Side-chain replacements in a minibinder against a steroid delta-isomerase

Target, steroid delta-isomerase from Cytophagales: MKYVIALLILLPTLGYSQTPTELADLQLKGYNERNIELFLEAYSDTVKVYNFPNQLMYTGKTTMRQNYAGMFTNLPDLHCTIKSRVVVGNTVIDEEQVLFRKGQPEFHAVAIYKIANGKIQEVYFIAER

Starting minibinder: MTKEELRKELIEELDEAIEIMKDNPELVKELKQAKEYIENISDENLEEGADFLKELMVAYMGR

Modelled complex:
């Protein structure tokens, strides 16, 4: 009995990998601080980014860096607010509201993150029509 | 909003995105292609084209 309890306590420290919600929050923090290296930390090197449901837009952190760097450099008011979140296993679904520039209407969308191997492996975006 | 006003606004948004992303030539190429698409699509199809473009821009440029 005491060895089972000790093993259970030890497992969280030995499995020091981020949970799905911690990874979603890590990239959100990077986004809201406009910190490209912090943002990219949450993603696998081979991440796939889709327009929902199945249109692959790009693959890989190198392209992701290229696609986000301009906004982080040029939009000092960039901010994403999470309006609601659903978590099912290794899937995180965020309802987002994004301010690109002060004084402009915010953008409303959904992002779906799929986590495996301690990193975000897939992202699906649903834009509000 | 008239179709003419919507088209003008979309083109202005695309021109702004091109400037924001000017150091990413592959994305600029995609944005210029999107601009040409908006310039040439009929008024009848403009709203559907705008929705398609917004979906692509979210996925390319982040949320």
């Amino acid at each position: 009995m005491k060895y089972v309890i000790a093993l259970l306590i030890l497992l969280p420290t030995l499995g020091y990998s981020q949970t799905p919600t911690e990874l979603a929050d890590l990239q959100l923090k990077g986004y809201n601080e406009r910190n490209i290296e912090l943002f990219l930390e949450a993603y696998s090197d081979t991440v796939k980014v889709y327009n929902f449901p199945n249109q692959l837009m790009y693959t890989g952190k190198t392209t992701m860096r290229q696609n986000y760097a301009g906004m982080f450099t040029n939009l000092p008011d960039l901010h994403c607010t999470i309006k609601s979140r659903v978590v099912v296993g290794n899937t995180v679904i965020d309802e987002e509201q994004v301010l690109f520039r002060k004084g402009q209407p915010e953008f409303h969308a959904v992002a779906i993150y799929k986590i495996a191997n301690g990193k975000i492996q897939e992202v699906y975006f649903i834009a509000e029509r | 909003m008239t179709k003419e006003e919507l088209r003008k606004e979309l083109i202005e948004e695309l021109d702004e995105a091109i400037e924001i992303m000017k150091d990413n030539p592959e994305l600029v190429k995609e944005l210029k292609q999107a601009k040409e698409y908006i310039e040439n699509i009929s008024d009848e199809n403009l709203e559907e084209g705008a929705d398609f473009l917004k979906e692509l821009m979210v996925a390319y440029m982040g949320r």

All structures and outcomes described here were computed, and no affinity was measured.

1. In the first round, the binder replacements E55Q and G62M made predicted binding weaker. Glu55, in helix 3, had formed a salt bridge with target Arg129, while Gly62, in the terminal loop, had grazed target Tyr68 and Met71. The variant could not be placed reliably, so neither lost charge nor added bulk could be singled out. The starting design remained the parent.

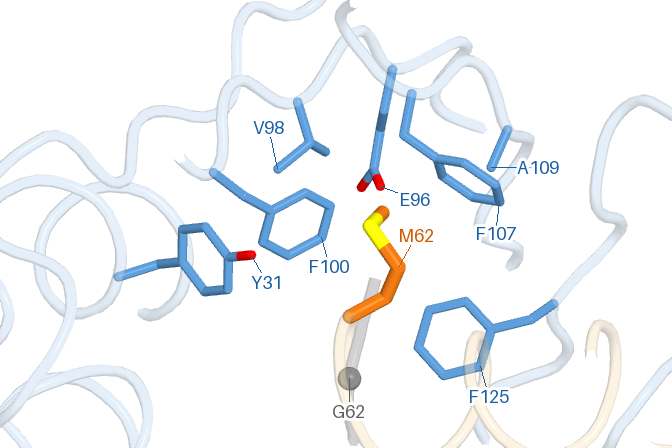
G62M near target Tyr31, Phe100 and Phe125, with the old side chain gray, the new one orange and target residues blue. Throughout, dashed lines are the polar contacts of just the one model drawn; the text counts only contacts that most of the models share.

2. In the E55Q/A59R variant, modelled recognition of the target was poorer. Ala59 of helix 3 had rested against target Asn51 and Met57, where a long, charged arginine may not have fitted. With no dependable pose, and Glu55 also changed, this remained conjecture. The parent was kept.

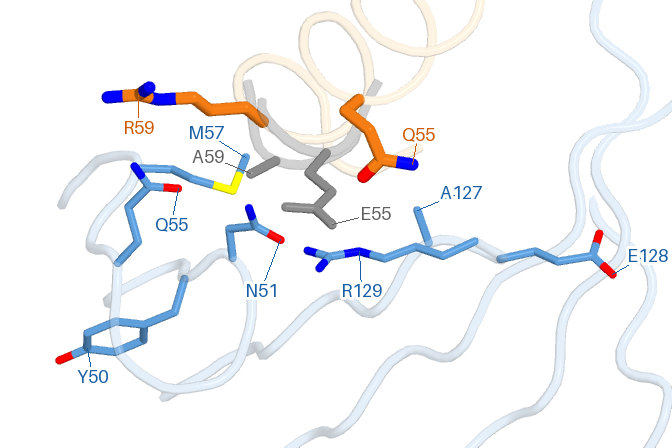
A59R and E55Q with target Asn51, Met57 and Arg129.

3. For N24D with G62Q, predicted binding was lower. Asn24, in the loop after helix 1, had hydrogen-bonded to target Asn67 and the backbone of Gln66. Aspartate lacks the amide's donor group, and glutamine again enlarged position 62, but no reliable pose emerged to test either explanation. Both were discarded.

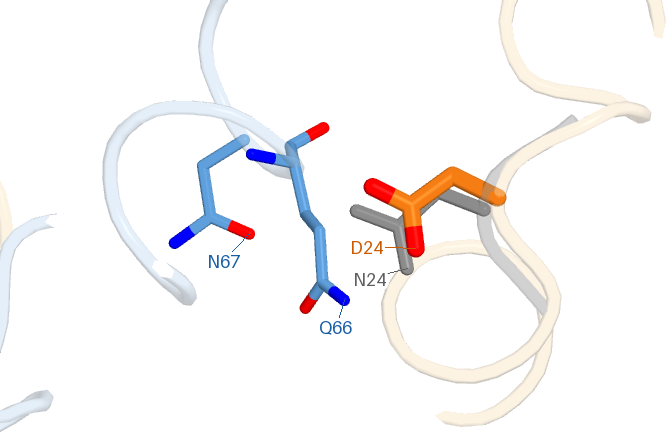
N24D, overlaid on the parent's pose, beside target Gln66 and Asn67.

4. The A59L/G62W variant showed a computed loss relative to the parent and was dropped. Large hydrophobic groups replaced two small residues lying close to the target, and the binding mode became uncertain. Crowding at either site was a plausible cause.

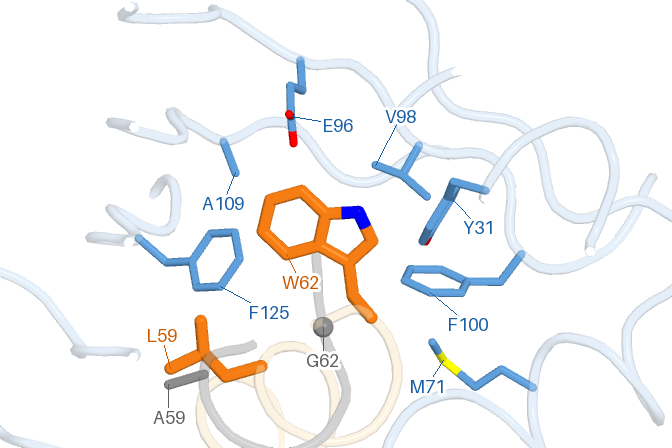
G62W and A59L with target Tyr31, Met71, Phe100 and Phe125.

5. Introducing E16F and A59G raised predicted binding greatly. In helix 1, Phe16 traded the glutamate's salt bridge with target Arg101 for packing on that residue and Leu75. Gly59 only brushed target Asn51 and Met57, but binder Glu55 gained a backbone hydrogen bond to Asn51, and binder Val58 and Tyr60 reached target Ala127 and Tyr58, respectively. Removing the methyl group may have let helix 3 settle, although the two contributions were not separated. This variant became the parent.

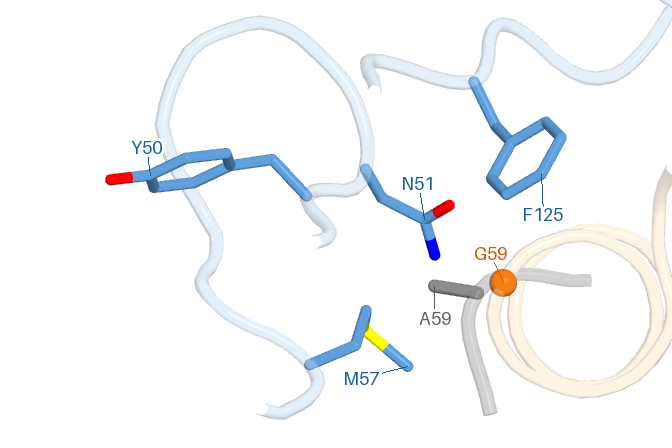
A59G beside target Tyr50, Asn51, Met57 and Phe125.

6. The D51Y/Y60T variant was expected to bind on par with the parent. In helix 3, Tyr51 extended the aspartate's contact with target Arg129 to Ala127 and Glu128, whereas the shorter Thr60 gave up most of the tyrosine's packing on target Met57 and Tyr58. Gain and loss may have cancelled, or both may have mattered little. The parent stayed.

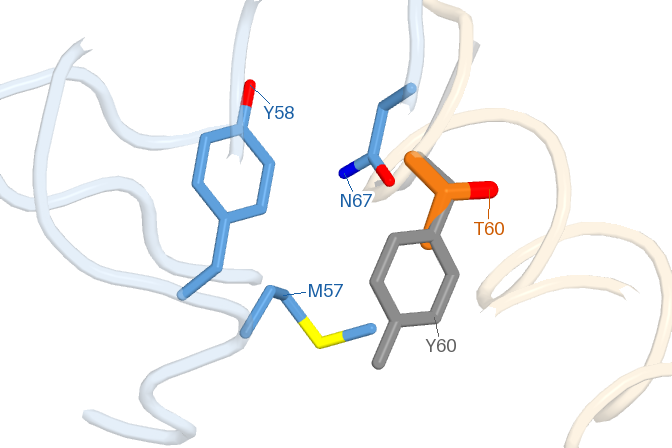
Y60T beside target Met57, Tyr58 and Asn67.

7. D51Y with K54R made predicted binding no different. Like the lysine before it, Arg54 in helix 3 lay against target Phe107 and hydrogen-bonded to the backbone of Glu128, consistent with a conservative exchange. Tyr51 again spread over target Ala127 to Arg129. Neither was adopted.

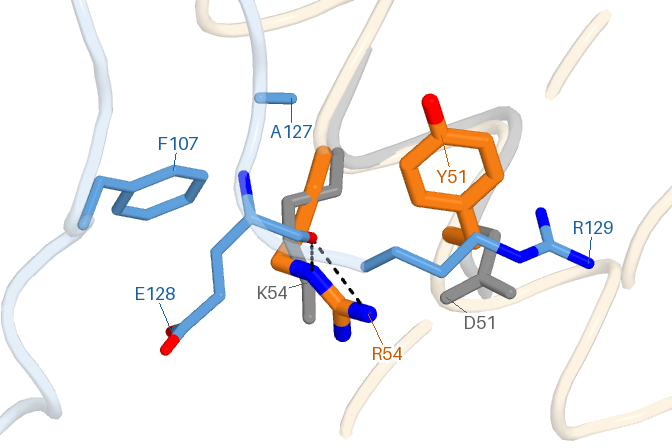
K54R and D51Y with target Phe107, Ala127, Glu128 and Arg129.

8. In the Y60T/G62A variant, modelled recognition was far poorer. Thr60 lost the contacts with target Met57 and Tyr58, while Ala62 met target Phe125 but lacked the glycine's backbone hydrogen bond to Tyr68. Helix 1 also lost its contacts with target Asn74 and Leu75, suggesting a shifted binder. Since Thr60 had been tolerated in round 6, it could not simply be blamed alone. The parent was retained.

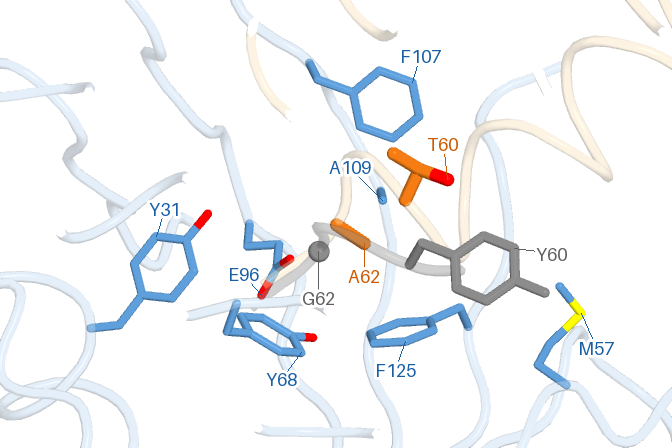
G62A and Y60T with target Met57, Tyr68 and Phe125.

9. For L56F with R63E, computed binding was lower. Position 56 in helix 3 made little contact with either side chain. The terminal Arg63, however, had nestled among target Gln27, Leu28, Tyr31, Cys80 and Tyr113, forming salt bridges with Asp94 and Glu96. Glu63 brought a negative charge close to those same carboxylates, making repulsion the likelier cause. The variant was set aside.

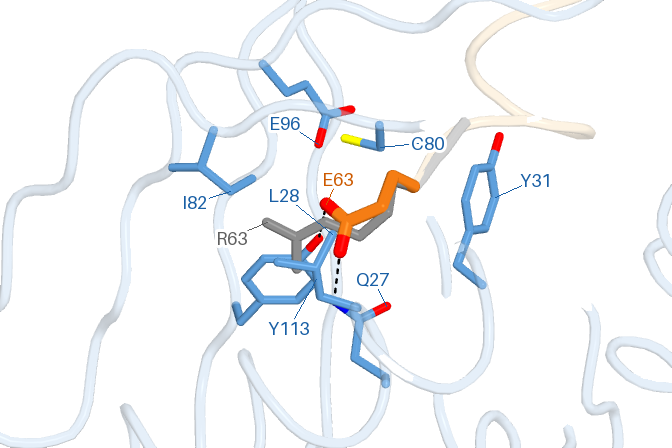
R63E among target Gln27, Tyr31, Glu96 and Tyr113.

10. The I20V/G62A variant gave a predicted gain over the parent. Val20 in helix 1 kept the isoleucine's packing on target Leu75 and backbone hydrogen bond to Asn74, and now touched Met71. Ala62 packed on target Phe125, this time preserving the bond to Tyr68. Binder Glu13 and Phe16 also gained contacts with target Arg101 and Phe100, respectively. The contrast with round 8 suggested that the effect of Ala62 depended on its neighbors. Both replacements entered the new parent.

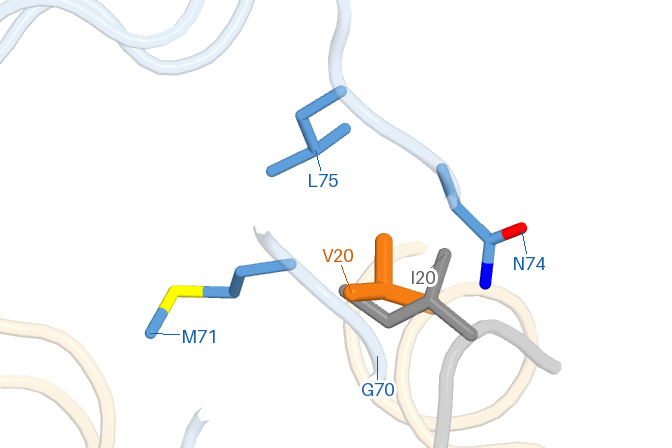
I20V beside target Met71, Asn74 and Leu75.

11. Introducing E13L and F16Y into helix 1 lowered predicted binding. Leu13 exchanged the salt bridge with target Arg101 for contact with Phe107. Tyr16 still lay on target Leu75 and Arg101 but no longer on Phe100. Either the missing charge or a hydroxyl in a largely nonpolar patch could have been responsible, and the parent was kept.

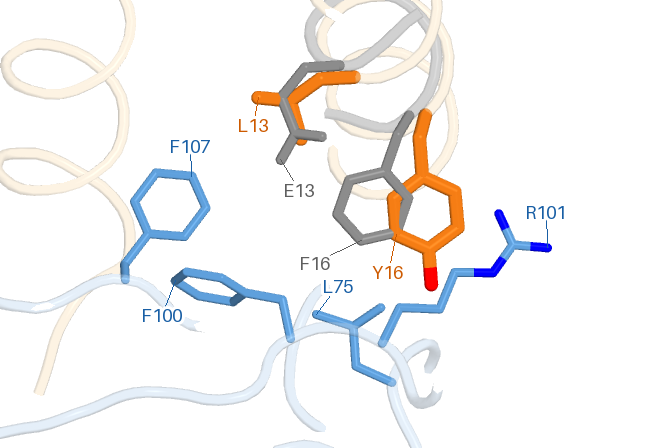
F16Y and E13L with target Leu75, Phe100, Arg101 and Phe107.

12. The V20Q/G59A variant was expected to bind far more weakly than the parent and had no dependable pose. Glutamine put a longer, polar group where Val20 had met target Met71 and Leu75, and alanine restored the methyl group removed in round 5. Either might have disturbed a close fit, and neither was carried forward.

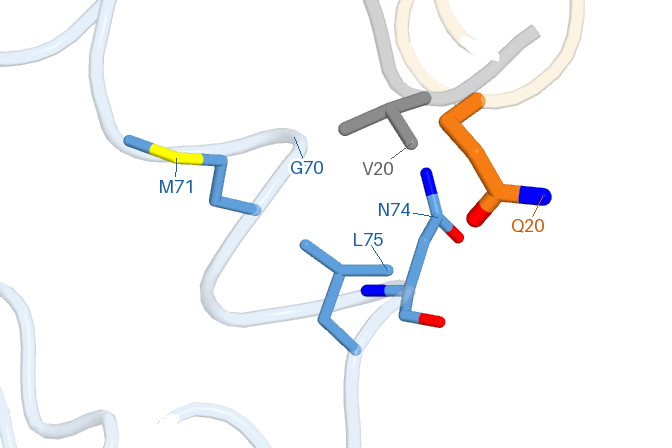
V20Q, overlaid on the parent's pose, beside target Met71, Asn74 and Leu75.

13. M21Q with D51Y left predicted binding unchanged. In helix 1, Gln21 swapped the methionine's packing on target Met71 for a hydrogen bond to the backbone of Asn67. Tyr51 again covered more surface, while binder Glu48 took over from Glu55 in pairing with target Arg129. These exchanges appeared to balance, and the parent stayed.

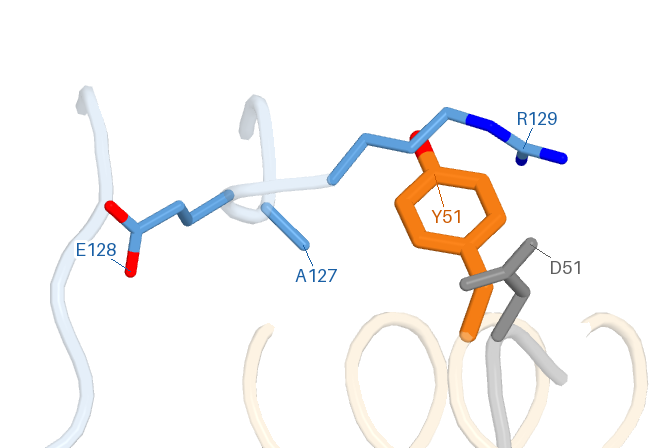
D51Y beside target Ala127, Glu128 and Arg129.

14. In the D51Y/E55R variant, modelled recognition was intact. Tyr51 packed on target Arg129 alone. Arg55 gave up the salt bridge to that residue but kept its backbone bond to target Asn51, and hydrogen-bonded to target Gln55 and the backbone of Phe52. The salt bridge thus seemed replaceable, so its loss alone was a doubtful explanation for rounds 1 and 2. The parent was retained.

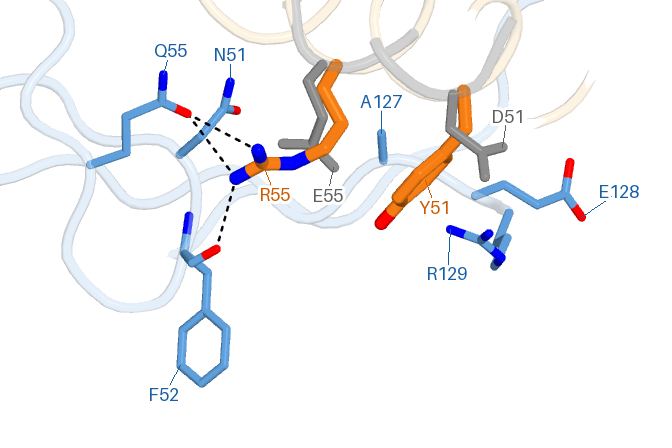
E55R and D51Y with target Asn51, Phe52, Gln55 and Arg129.

15. For I41L with D51Y, computed binding was steady. Loop position 41 made no lasting target contact with either side chain. Tyr51 lay on target Ala127 and Arg129, and once more its extra contact came without a net benefit. Neither replacement was taken up.

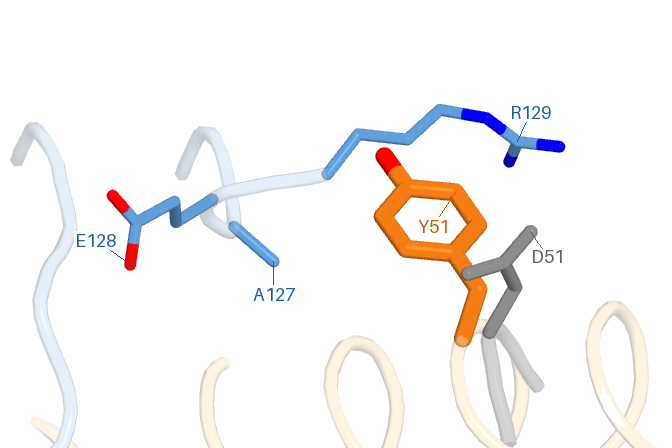
D51Y near target Ala127, Glu128 and Arg129.

16. The E55D/R63K variant showed predicted parity with the parent, which was kept. Asp55 retained the salt bridge with target Arg129 and the backbone bond to Asn51. Lys63 lost the arginine's hydrogen bonds to target Ala24 and Gln27 but still paired with Asp94 and Glu96. Together with round 9, this suggested that positive charge mattered more here than the particular basic group.

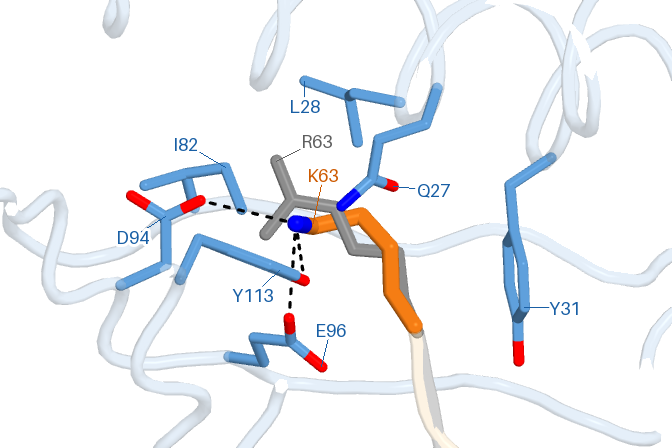
R63K among target Tyr31, Asp94, Glu96 and Tyr113.

The best design was that of round 10, carrying E16F, I20V, A59G and G62A. It had a confidently modelled interface and was predicted to bind far better than the starting design.

Final minibinder: MTKEELRKELIEELDFAIEVMKDNPELVKELKQAKEYIENISDENLEEGADFLKELMVGYMAR

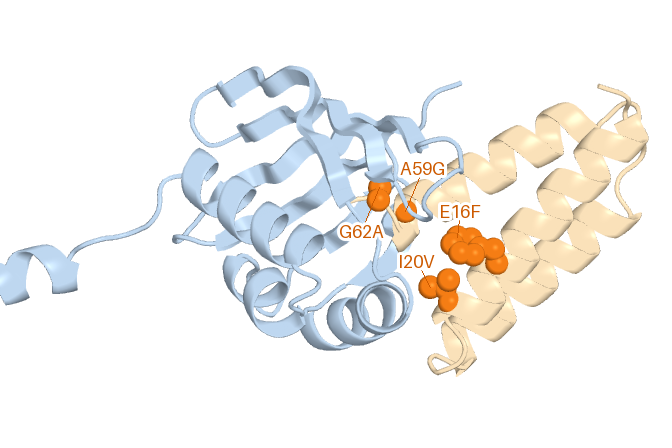
The final complex, with the target pale blue, the binder pale orange and side chains differing from the start shown as orange spheres.

Although replacements were always paired, the predictions favored a consistent pattern. Binder position 63 called for arginine or lysine to meet target Asp94 and Glu96. Helix 1 did best with Phe16 and Val20 against the nonpolar patch of target Met71, Leu75 and Phe100, and with Glu13 beside Arg101. Binder Asn24 supplied hydrogen bonds to target Gln66 and Asn67. Along helix 3 and the terminal loop, the favored arrangement was Gly59 and a small residue at 62, with Val58 on target Phe107 and Phe125, Tyr60 on target Met57 and Tyr58, and Met61 on target Met71 and Phe100. Binder positions 21, 41, 51, 54 and 55 accepted alternatives without predicted gain. The results argued against an acid at 63, any side chain at 59, anything larger than alanine at 62, added polarity at 16 or 20, and Thr60 combined with Ala62.